# Design review: a nanobody against a thiamine-binding protein domain

## The starting design and how it sits

The starting design is a 126-residue nanobody (VHH) set against a helix and the following loop of its target, a thiamine-binding protein domain-containing protein from Bacteroidota.

Target sequence: MEEKKINLALQVLPQAEGKNSYDLVDVAIKLIEDSGLTYQVCPFETVIEGKFDELMALVRRIHQELEKNGTEKLMTYMKLQTVFQQDVTIQDKMHKYNR

Starting design: QVQLQESGGGLVQPGSSLRLSCAASGFTFDDYAMHWVRQAPGKGPEWVSIIGAFGDVTNYATSVKGRFSISRDNPSKTLYLQMNSLRPEDSAVYYCARPRFIGRTPPDVDWSYWYRGQGTQVTVSS

Co-folded model of the target and the binder:
């Protein structure tokens, strides 16, 4: 049974003594880029398009890699949009609001 | 340092198939999503496909979805593009590509932000 693509808005706020938080965020962004999923980086969050299990596996990997990179405390904010009978795409949203 | 070398292009008739290869060296191939990007004469670069580094996620441009299949073999550090049902509109130089910088790759392909090879020519004509 095919799963529909959904949208995840993801923001991670990592904290670690002795590390720049922007460097830790770059670990997460690189993982998003290397996932192969469609994404768009925004000022407060990154929007990622994929199947539910693909997105959750990516979030899990981000947590694992941030821990390996010395993250002591991590806040992860997730917003999901699911439409059960059709794909939700970043392109459809952005096309409606492009100037 | 980063080296990408494409091969497998040629002159074919519409409806034919081709398989492109890309040999990668100078970086940890397994850690990167890899892309195919094509460029026809007088046009800007057009993104074609991506394959993720983890779990074999793939995505395609609308113009090629259902006809092209991207794959990779991490032990041999090789990226592939299987192109089926080729059309004259698919004629272009095809590049294997990887972003140079984290988070700075725009939605449109800007070659200054990418590593790529020399390209391989695909020509589809009757």
């Amino acid at each position: 049974m095919e799963e529909k693509k959904i949208n995840l808005a993801l923001q991670v706020l990592p904290q670690a003594e002795g590390k720049n938080s922007y460097d830790l965020v770059d670990v997460a962004i690189k993982l998003i880029e290397d996932s192969g999923l469609t994404y768009q980086v925004c000022p407060f969050e990154t929007v990622i398009e994929g199947k539910f299990d693909e997105l959750m596996a990516l979030v899990r990997r981000i947590h694992q890699e941030l821990e390996k990179n010395g993250t002591e405390k991590l806040m992860t904010y997730m917003k999901l949009q699911t439409v059960f009978q059709q794909d939700v795409t970043i392109q459809d949203k952005m096309h409606k609001y492009n100037r | 340092q980063v080296q990408l070398q494409e091969s497998g292009g040629g002159l074919v008739q519409p409806g034919s198939s081709l398989r492109l290869s890309c040999a990668a060296s100078g970086f940890t191939f397994d850690d990167y999503a890899m892309h195919w990007v094509r460029q026809a004469p007088g046009k800007g670069p057009e993104w074609v496909s991506i394959i993720g580094a983890f779990g074999d996620v793939t995505n395609y441009a609308t113009s090629v979805k259902g006809r092209f299949s991207i794959s990779r073999d991490n032990p041999s550090k090789t990226l592939y593009l299987q192109m089926n049902s080729l059309r004259p509109e698919d004629s272009a130089v095809y590049y294997c590509a990887r972003p140079r910088f984290i988070g700075r790759t725009p939605p449109d392909v800007d070659w200054s932000y990418w590593y790529r090879g020399q390209g391989t020519q695909v020509t589809v004509s009757s």

Every structure and binding verdict here is computed, not measured. Numbering is sequential along each chain, not by an antibody scheme, and residues belong to the binder unless marked as the target's.

In CDR1, Y32 rests on target K30, while the backbones of D31 and A33 hydrogen-bond to target K30 and D34, respectively. In CDR2, A53 shares a backbone hydrogen bond with target D34, and F54 lies among target L31, D34, S35 and R61. I50, V57 and N59 meet the target loop around G36. From CDR3, I102 leans on target I29 and K30, and the G103 backbone hydrogen-bonds to target E33.

Each variant is compared with the baseline, the best design so far.

## CDR2 and CDR3 along the target helix and loop

I50S + G103V makes predicted binding far weaker. In the baseline, I50 covers target G36 and G103 bonds to target E33, but the variant cannot be placed reliably. Serine may give the target loop too little nonpolar cover, although the two substitutions are not separated.

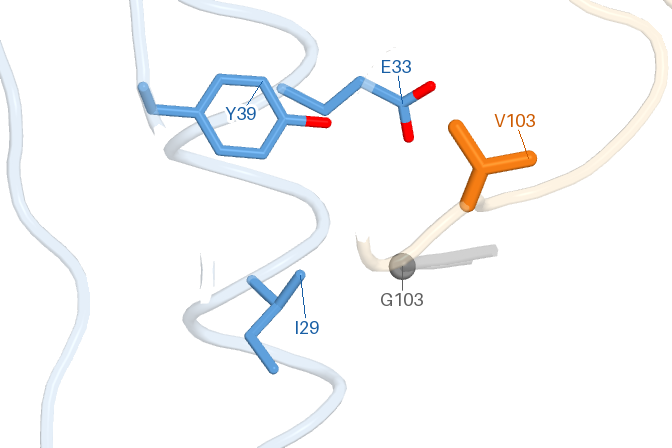
G103V beside target I29, E33 and Y39, with the old side chain gray, the new one orange and target residues blue. These views use one predicted model apiece and draw its polar contacts as dashes; the description keeps to bonds found in a majority of the models.

The computed verdict on Y32L + I50Y + G103T is much worsened binding. These positions normally meet target K30, G36 and E33, respectively, and no dependable pose remains. Tyrosine may be too bulky where I50 fits against the loop, but either accompanying substitution could contribute.

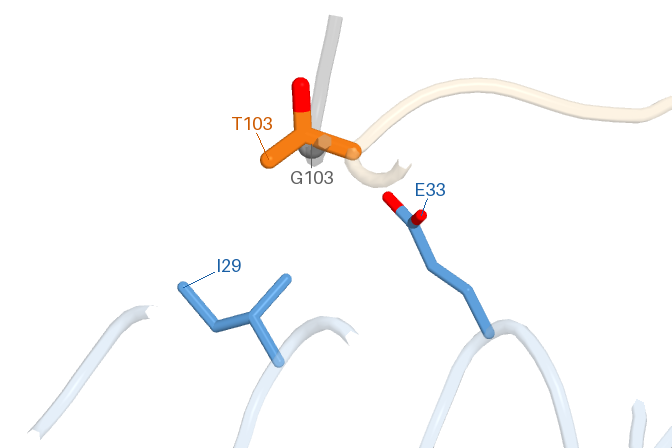
G103T overlaid on the baseline pose, with target I29 and E33.

The modeled complex suggests that I102F leaves binding about the same. Phenylalanine keeps the isoleucine's contacts with target I29 and K30 and also reaches target D26. This stretch of helix seems to accept a branched or an aromatic hydrophobic group, with no evident reward for the extra reach.

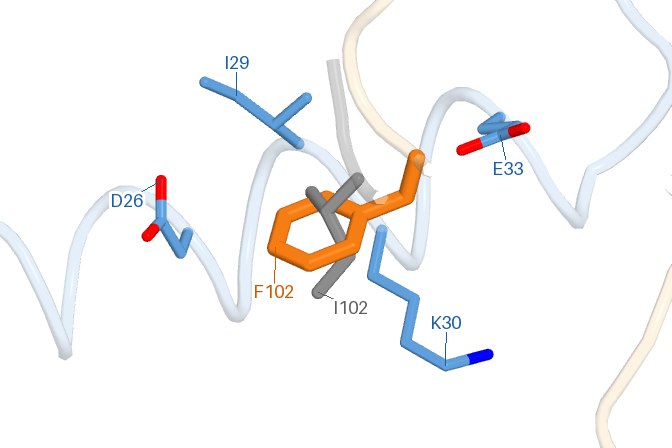
I102F with target D26, I29, K30 and E33.

In the prediction, F54K renders the binder far less sticky toward the target. The ring lies against target L31, D34, S35 and R61, whereas the lysine variant has no trustworthy placement. This single substitution suggests that the site dislikes a flexible positive side chain, which would sit near target R61.

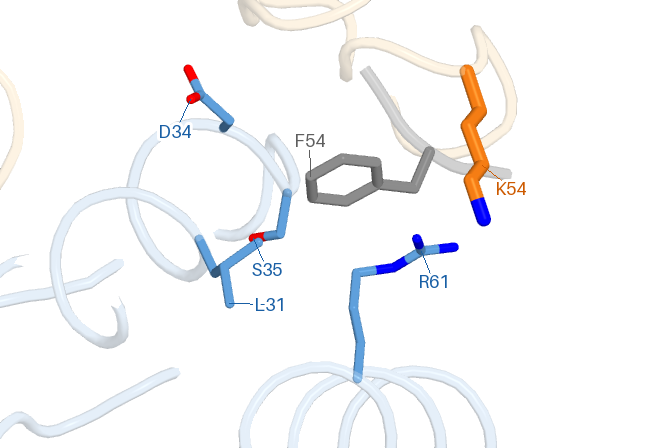
F54K overlaid on the baseline pose, with target L31, D34, S35 and R61.

Swap in F101K and the design is expected to bind much like the baseline. Both side chains at this CDR3 position only graze target E33. That marginal placement may explain why a positive charge brings no benefit despite the nearby acid.

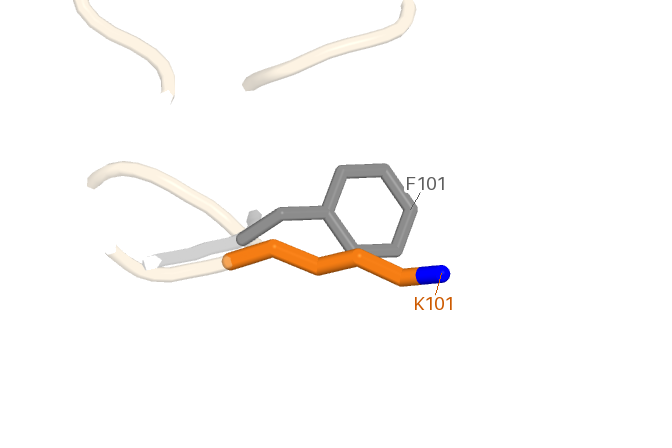
F101K, with no target residue close enough to be drawn.

The V57S + F101K + I102W variant is predicted to be far less able to bind. V57 normally covers target G36 and L37, and I102 meets target I29 and K30; the new contacts are uncertain. Since F101K is tolerated alone, suspicion falls on the small polar serine, the bulky tryptophan or the combination.

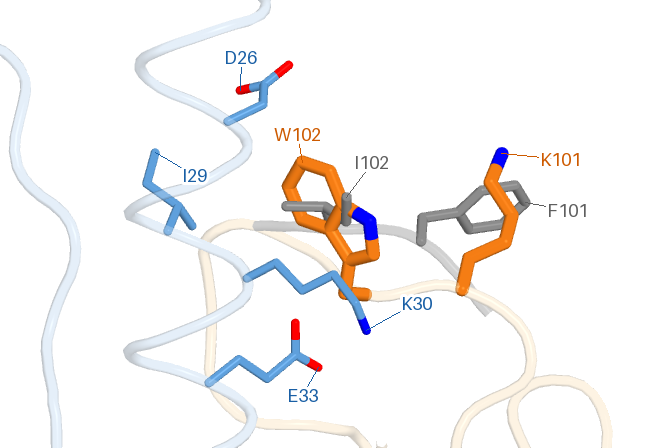
I102W and F101K with target D26, I29, K30 and E33.

G103K makes computed binding no different to speak of. The backbone hydrogen bond to target E33 disappears, and lysine finds no lasting partner. Elsewhere, R104 gains a salt bridge to target D26 and contact with target I29, while Y113 hydrogen-bonds to target E33. These gains may offset the loss. The starting design remains the baseline.

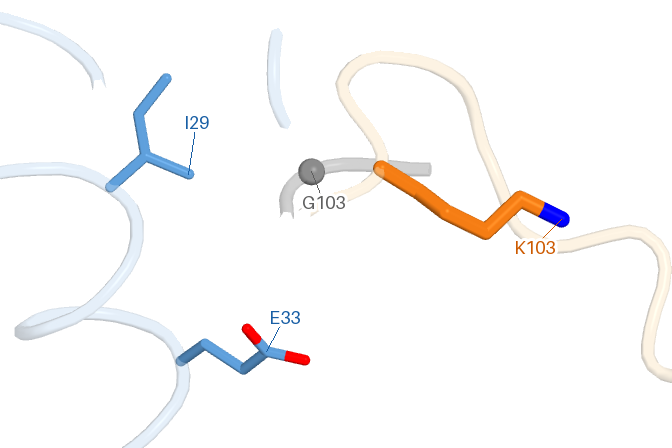
G103K with target I29 and E33.

## The CDR2 turn and its neighbors

For F54P + G55L + V57I, the predicted verdict is improved binding, and all three substitutions enter the baseline. Of the phenylalanine's partners, proline keeps only target R61. L55 brushes target A57, where glycine had no steady contact, and I57 adds target E54 to its contacts with target G36 and L37. Added hydrophobic surface or a stiffer turn might help, but no single substitution can take the credit.

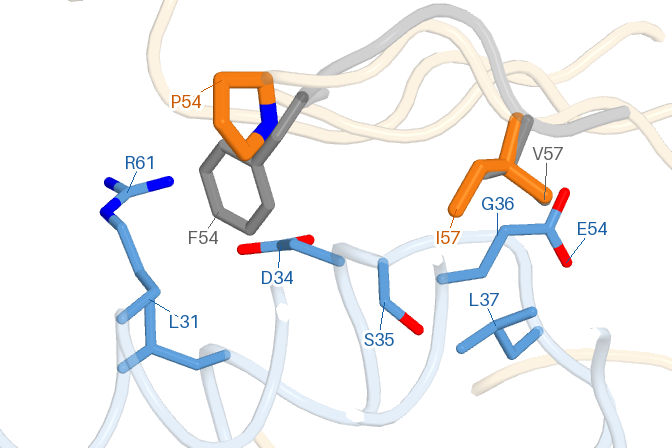
V57I and F54P with target L31, D34, S35, G36, L37, E54 and R61.

Modeling suggests that Y32F does little to change binding relative to this new baseline. Either ring in CDR1 rests against target K30, so the tyrosine hydroxyl appears dispensable. Y32 stays.

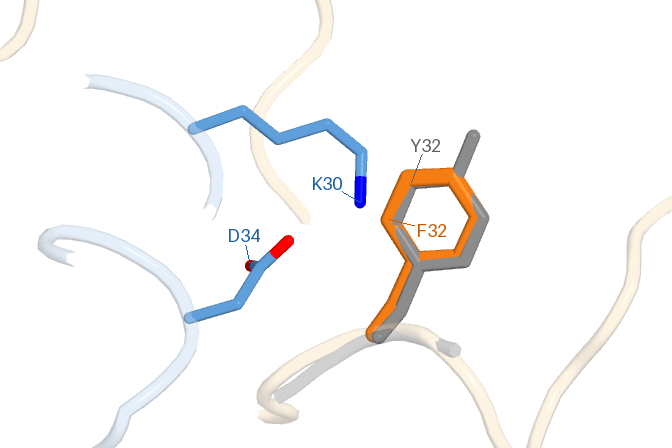
Y32F with target K30 and D34.

I50T + G52H + L55A leaves the modeled binder with a far weaker hold on the target. The baseline has I50 on target G36, L55 just reaching target A57, and G52 skimming target D34, S35 and G36. The variant yields no credible pose. Histidine may crowd the end of the helix, while the other substitutions remove nonpolar surface.

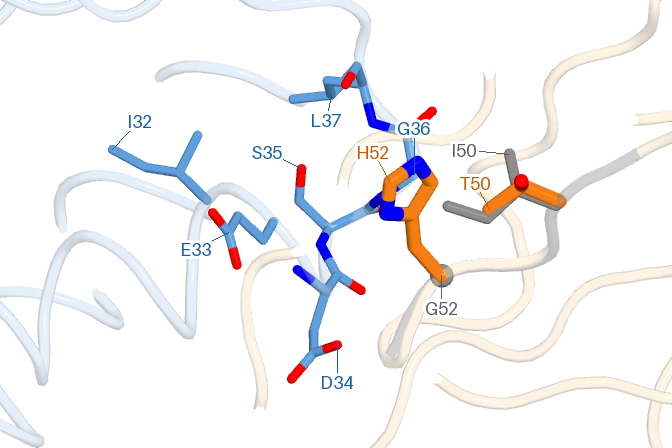
G52H and I50T overlaid on the baseline pose, with target residues I32 through L37.

With I50N + G52R + I102Y, the design ends up a much weaker predicted binder. In this baseline I102 touches target D26, I29 and K30, but the variant's contacts cannot be assigned. Position 102 has already tolerated a ring, which points tentatively to the polar asparagine and large arginine near target G36.

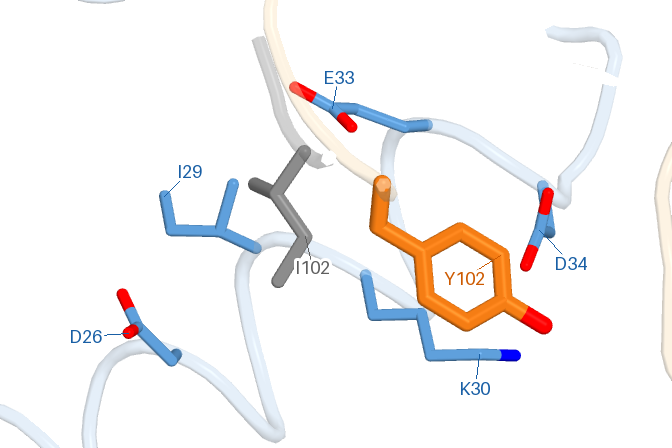
I102Y overlaid on the baseline pose, with target D26, I29, K30, E33 and D34.

The Y32E + G52L + N59Y variant is expected to bind far less well. It removes the ring on target K30, adds bulk at G52 and replaces N59, which in this baseline hydrogen-bonds to target T38. With no reliable pose to inspect, crowding at position 52 is only one plausible cause.

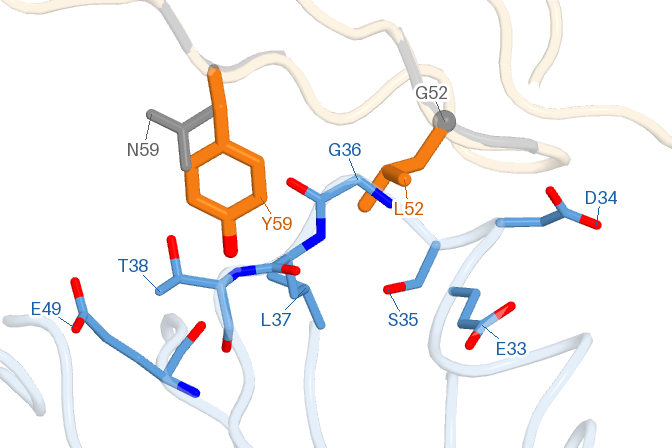
N59Y and G52L overlaid on the baseline pose, with target E33 through T38 and E49.

## The charged helix face and the patch around target R61

D31E makes predicted binding neither stronger nor weaker to any clear degree, and D31 stays. Both residues hydrogen-bond to target K30 through the CDR1 backbone, a contact that should depend little on side-chain length.

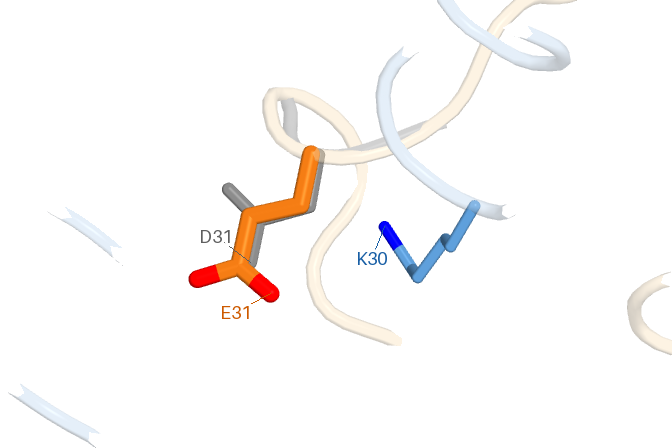
D31E with target K30.

The computed verdict on I57V + P99R is improved binding, and both substitutions are carried forward. Valine keeps the contacts with target G36, L37 and E54. In CDR3, where proline had no steady partner, R99 forms a salt bridge with target E33, although I102 loses target I29. The new charge pair is the likelier cause, but it is not tested alone.

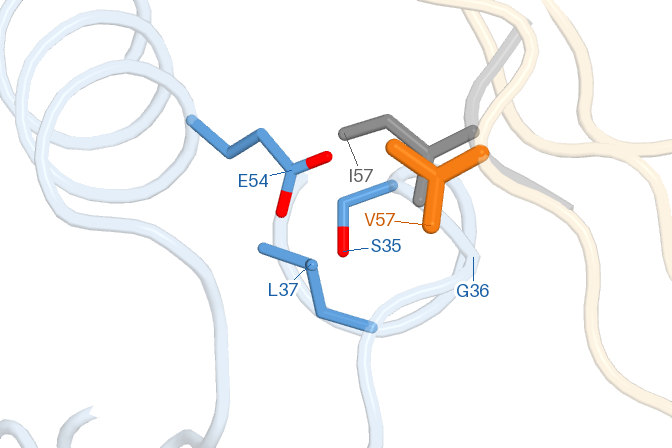
I57V with target S35, G36, L37 and E54.

The model suggests that G52H + P54Y + F101Y greatly loosens binding. In the baseline, P54 meets target R61 and F101 now rests on target K30 and E33; the variant has no convincing placement. Once again a side chain at position 52 accompanies a large loss, consistent with tight clearance, though the tyrosines may share the blame.

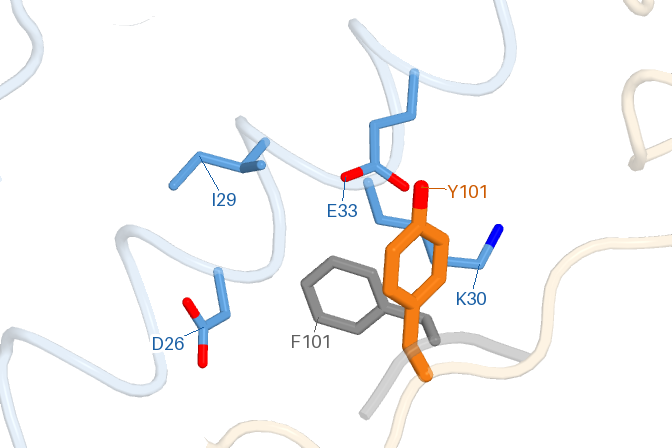
F101Y overlaid on the baseline pose, with target D26, I29, K30 and E33.

D31E + P54E + V57L renders the binder less sticky in the prediction. Position 31 trades the salt bridge it makes with target R61 in this baseline for a backbone hydrogen bond to target K30, while the new glutamate at binder position 54 pairs with that arginine. L57 keeps target L37 and E54 but loses target G36, and N59 loses its bond to that glycine's backbone. The salt bridge is thus only relocated, and poorer seating on the loop may explain the decline.

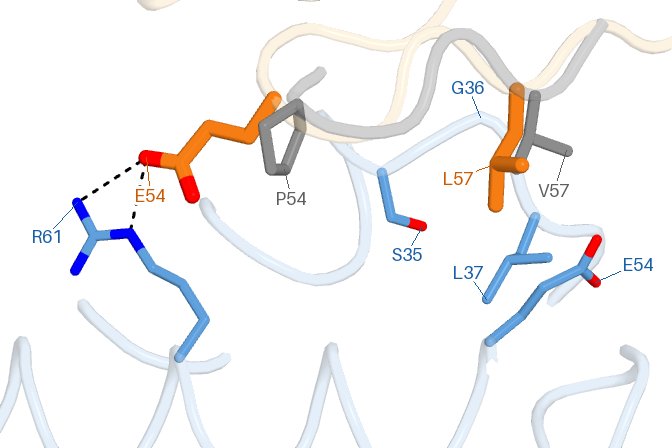
V57L and P54E with target S35, G36, L37, E54 and R61.

Swap in A53S and predicted binding stays about level with the baseline. The backbone-to-backbone hydrogen bond with target D34 persists, and the added hydroxyl appears to offer nothing further. A53 stays.

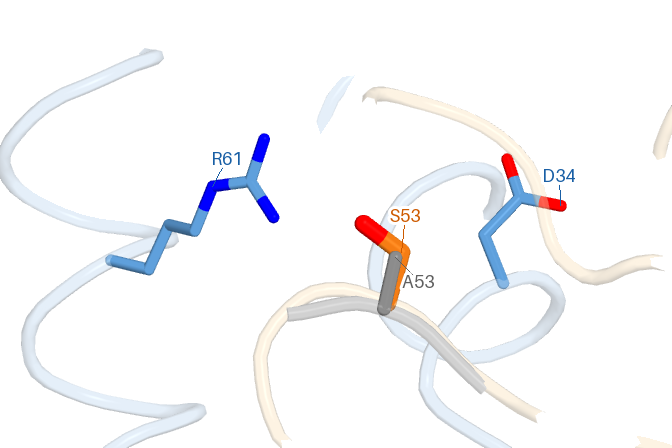
A53S with target D34 and R61.

The P54F variant is predicted to be better able to bind and becomes the baseline. Proline touches only target R61, while the restored phenylalanine also reaches target L31, D34, S35 and L58. The pose shifts: H35 gains a hydrogen bond to target E33, A53 settles against target D34, and L55 meets target S35. The ring probably fills the space between the target helices more fully, which suggests that the earlier CDR2 gain comes despite its proline.

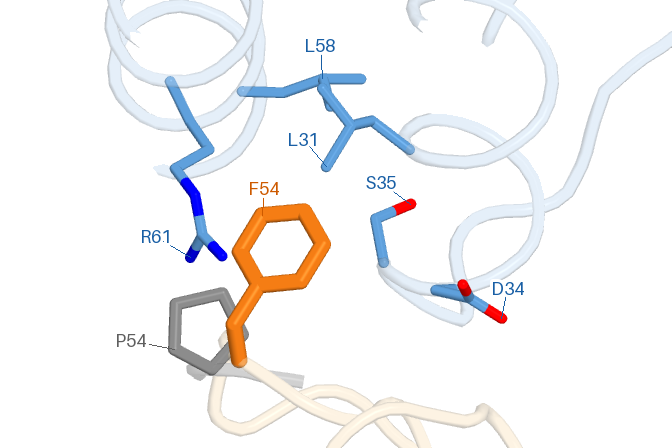
P54F with target L31, D34, S35, L58 and R61.

## The whole interface

The best design overall is this P54F variant, which ranks far above the start in predicted binding and has a confidently modeled interface. With F54 and V57 back in place, it differs from the start only by G55L + P99R.

Final design: QVQLQESGGGLVQPGSSLRLSCAASGFTFDDYAMHWVRQAPGKGPEWVSIIGAFLDVTNYATSVKGRFSISRDNPSKTLYLQMNSLRPEDSAVYYCARRRFIGRTPPDVDWSYWYRGQGTQVTVSS

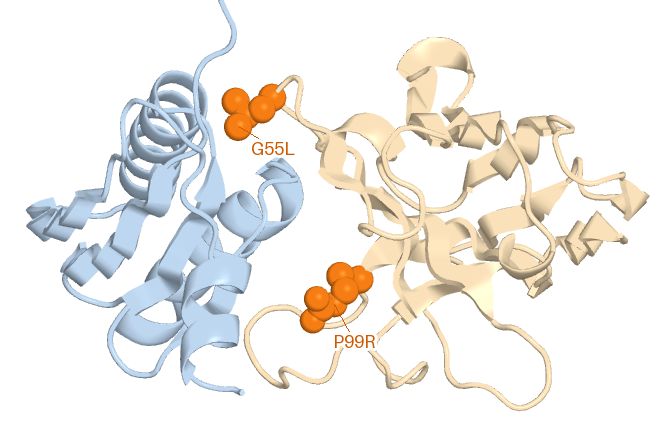
The final complex, with the target pale blue, the binder pale orange and side chains that differ from the start as orange spheres.

The predictions favor a hydrophobic CDR2. Position 54 does best with phenylalanine, against target L31, L58 and R61. Aliphatic side chains cover the adjoining surface: I50 on target G36, L55 on target S35, L37 and E54, and V57 on target G36, L37 and E54.

Around that patch they favor polar partners. H35 hydrogen-bonds to target E33, and R99 lies against the same acid, though without its salt bridge in the final pose. Small residues at 33 and 53 bond to target D34 through their backbones, and N59 bonds to target K5 and the target G36 backbone. A ring at 32 and a hydrophobic residue at 102 suit target K30. Framework K65 sits near target K5, a possible repulsion that remains untested.

The predictions argue most directly against lysine at 54, and less strongly against proline there. They also caution against replacing I50, enlarging G52, or putting serine or leucine at 57, although that evidence comes only from combined substitutions.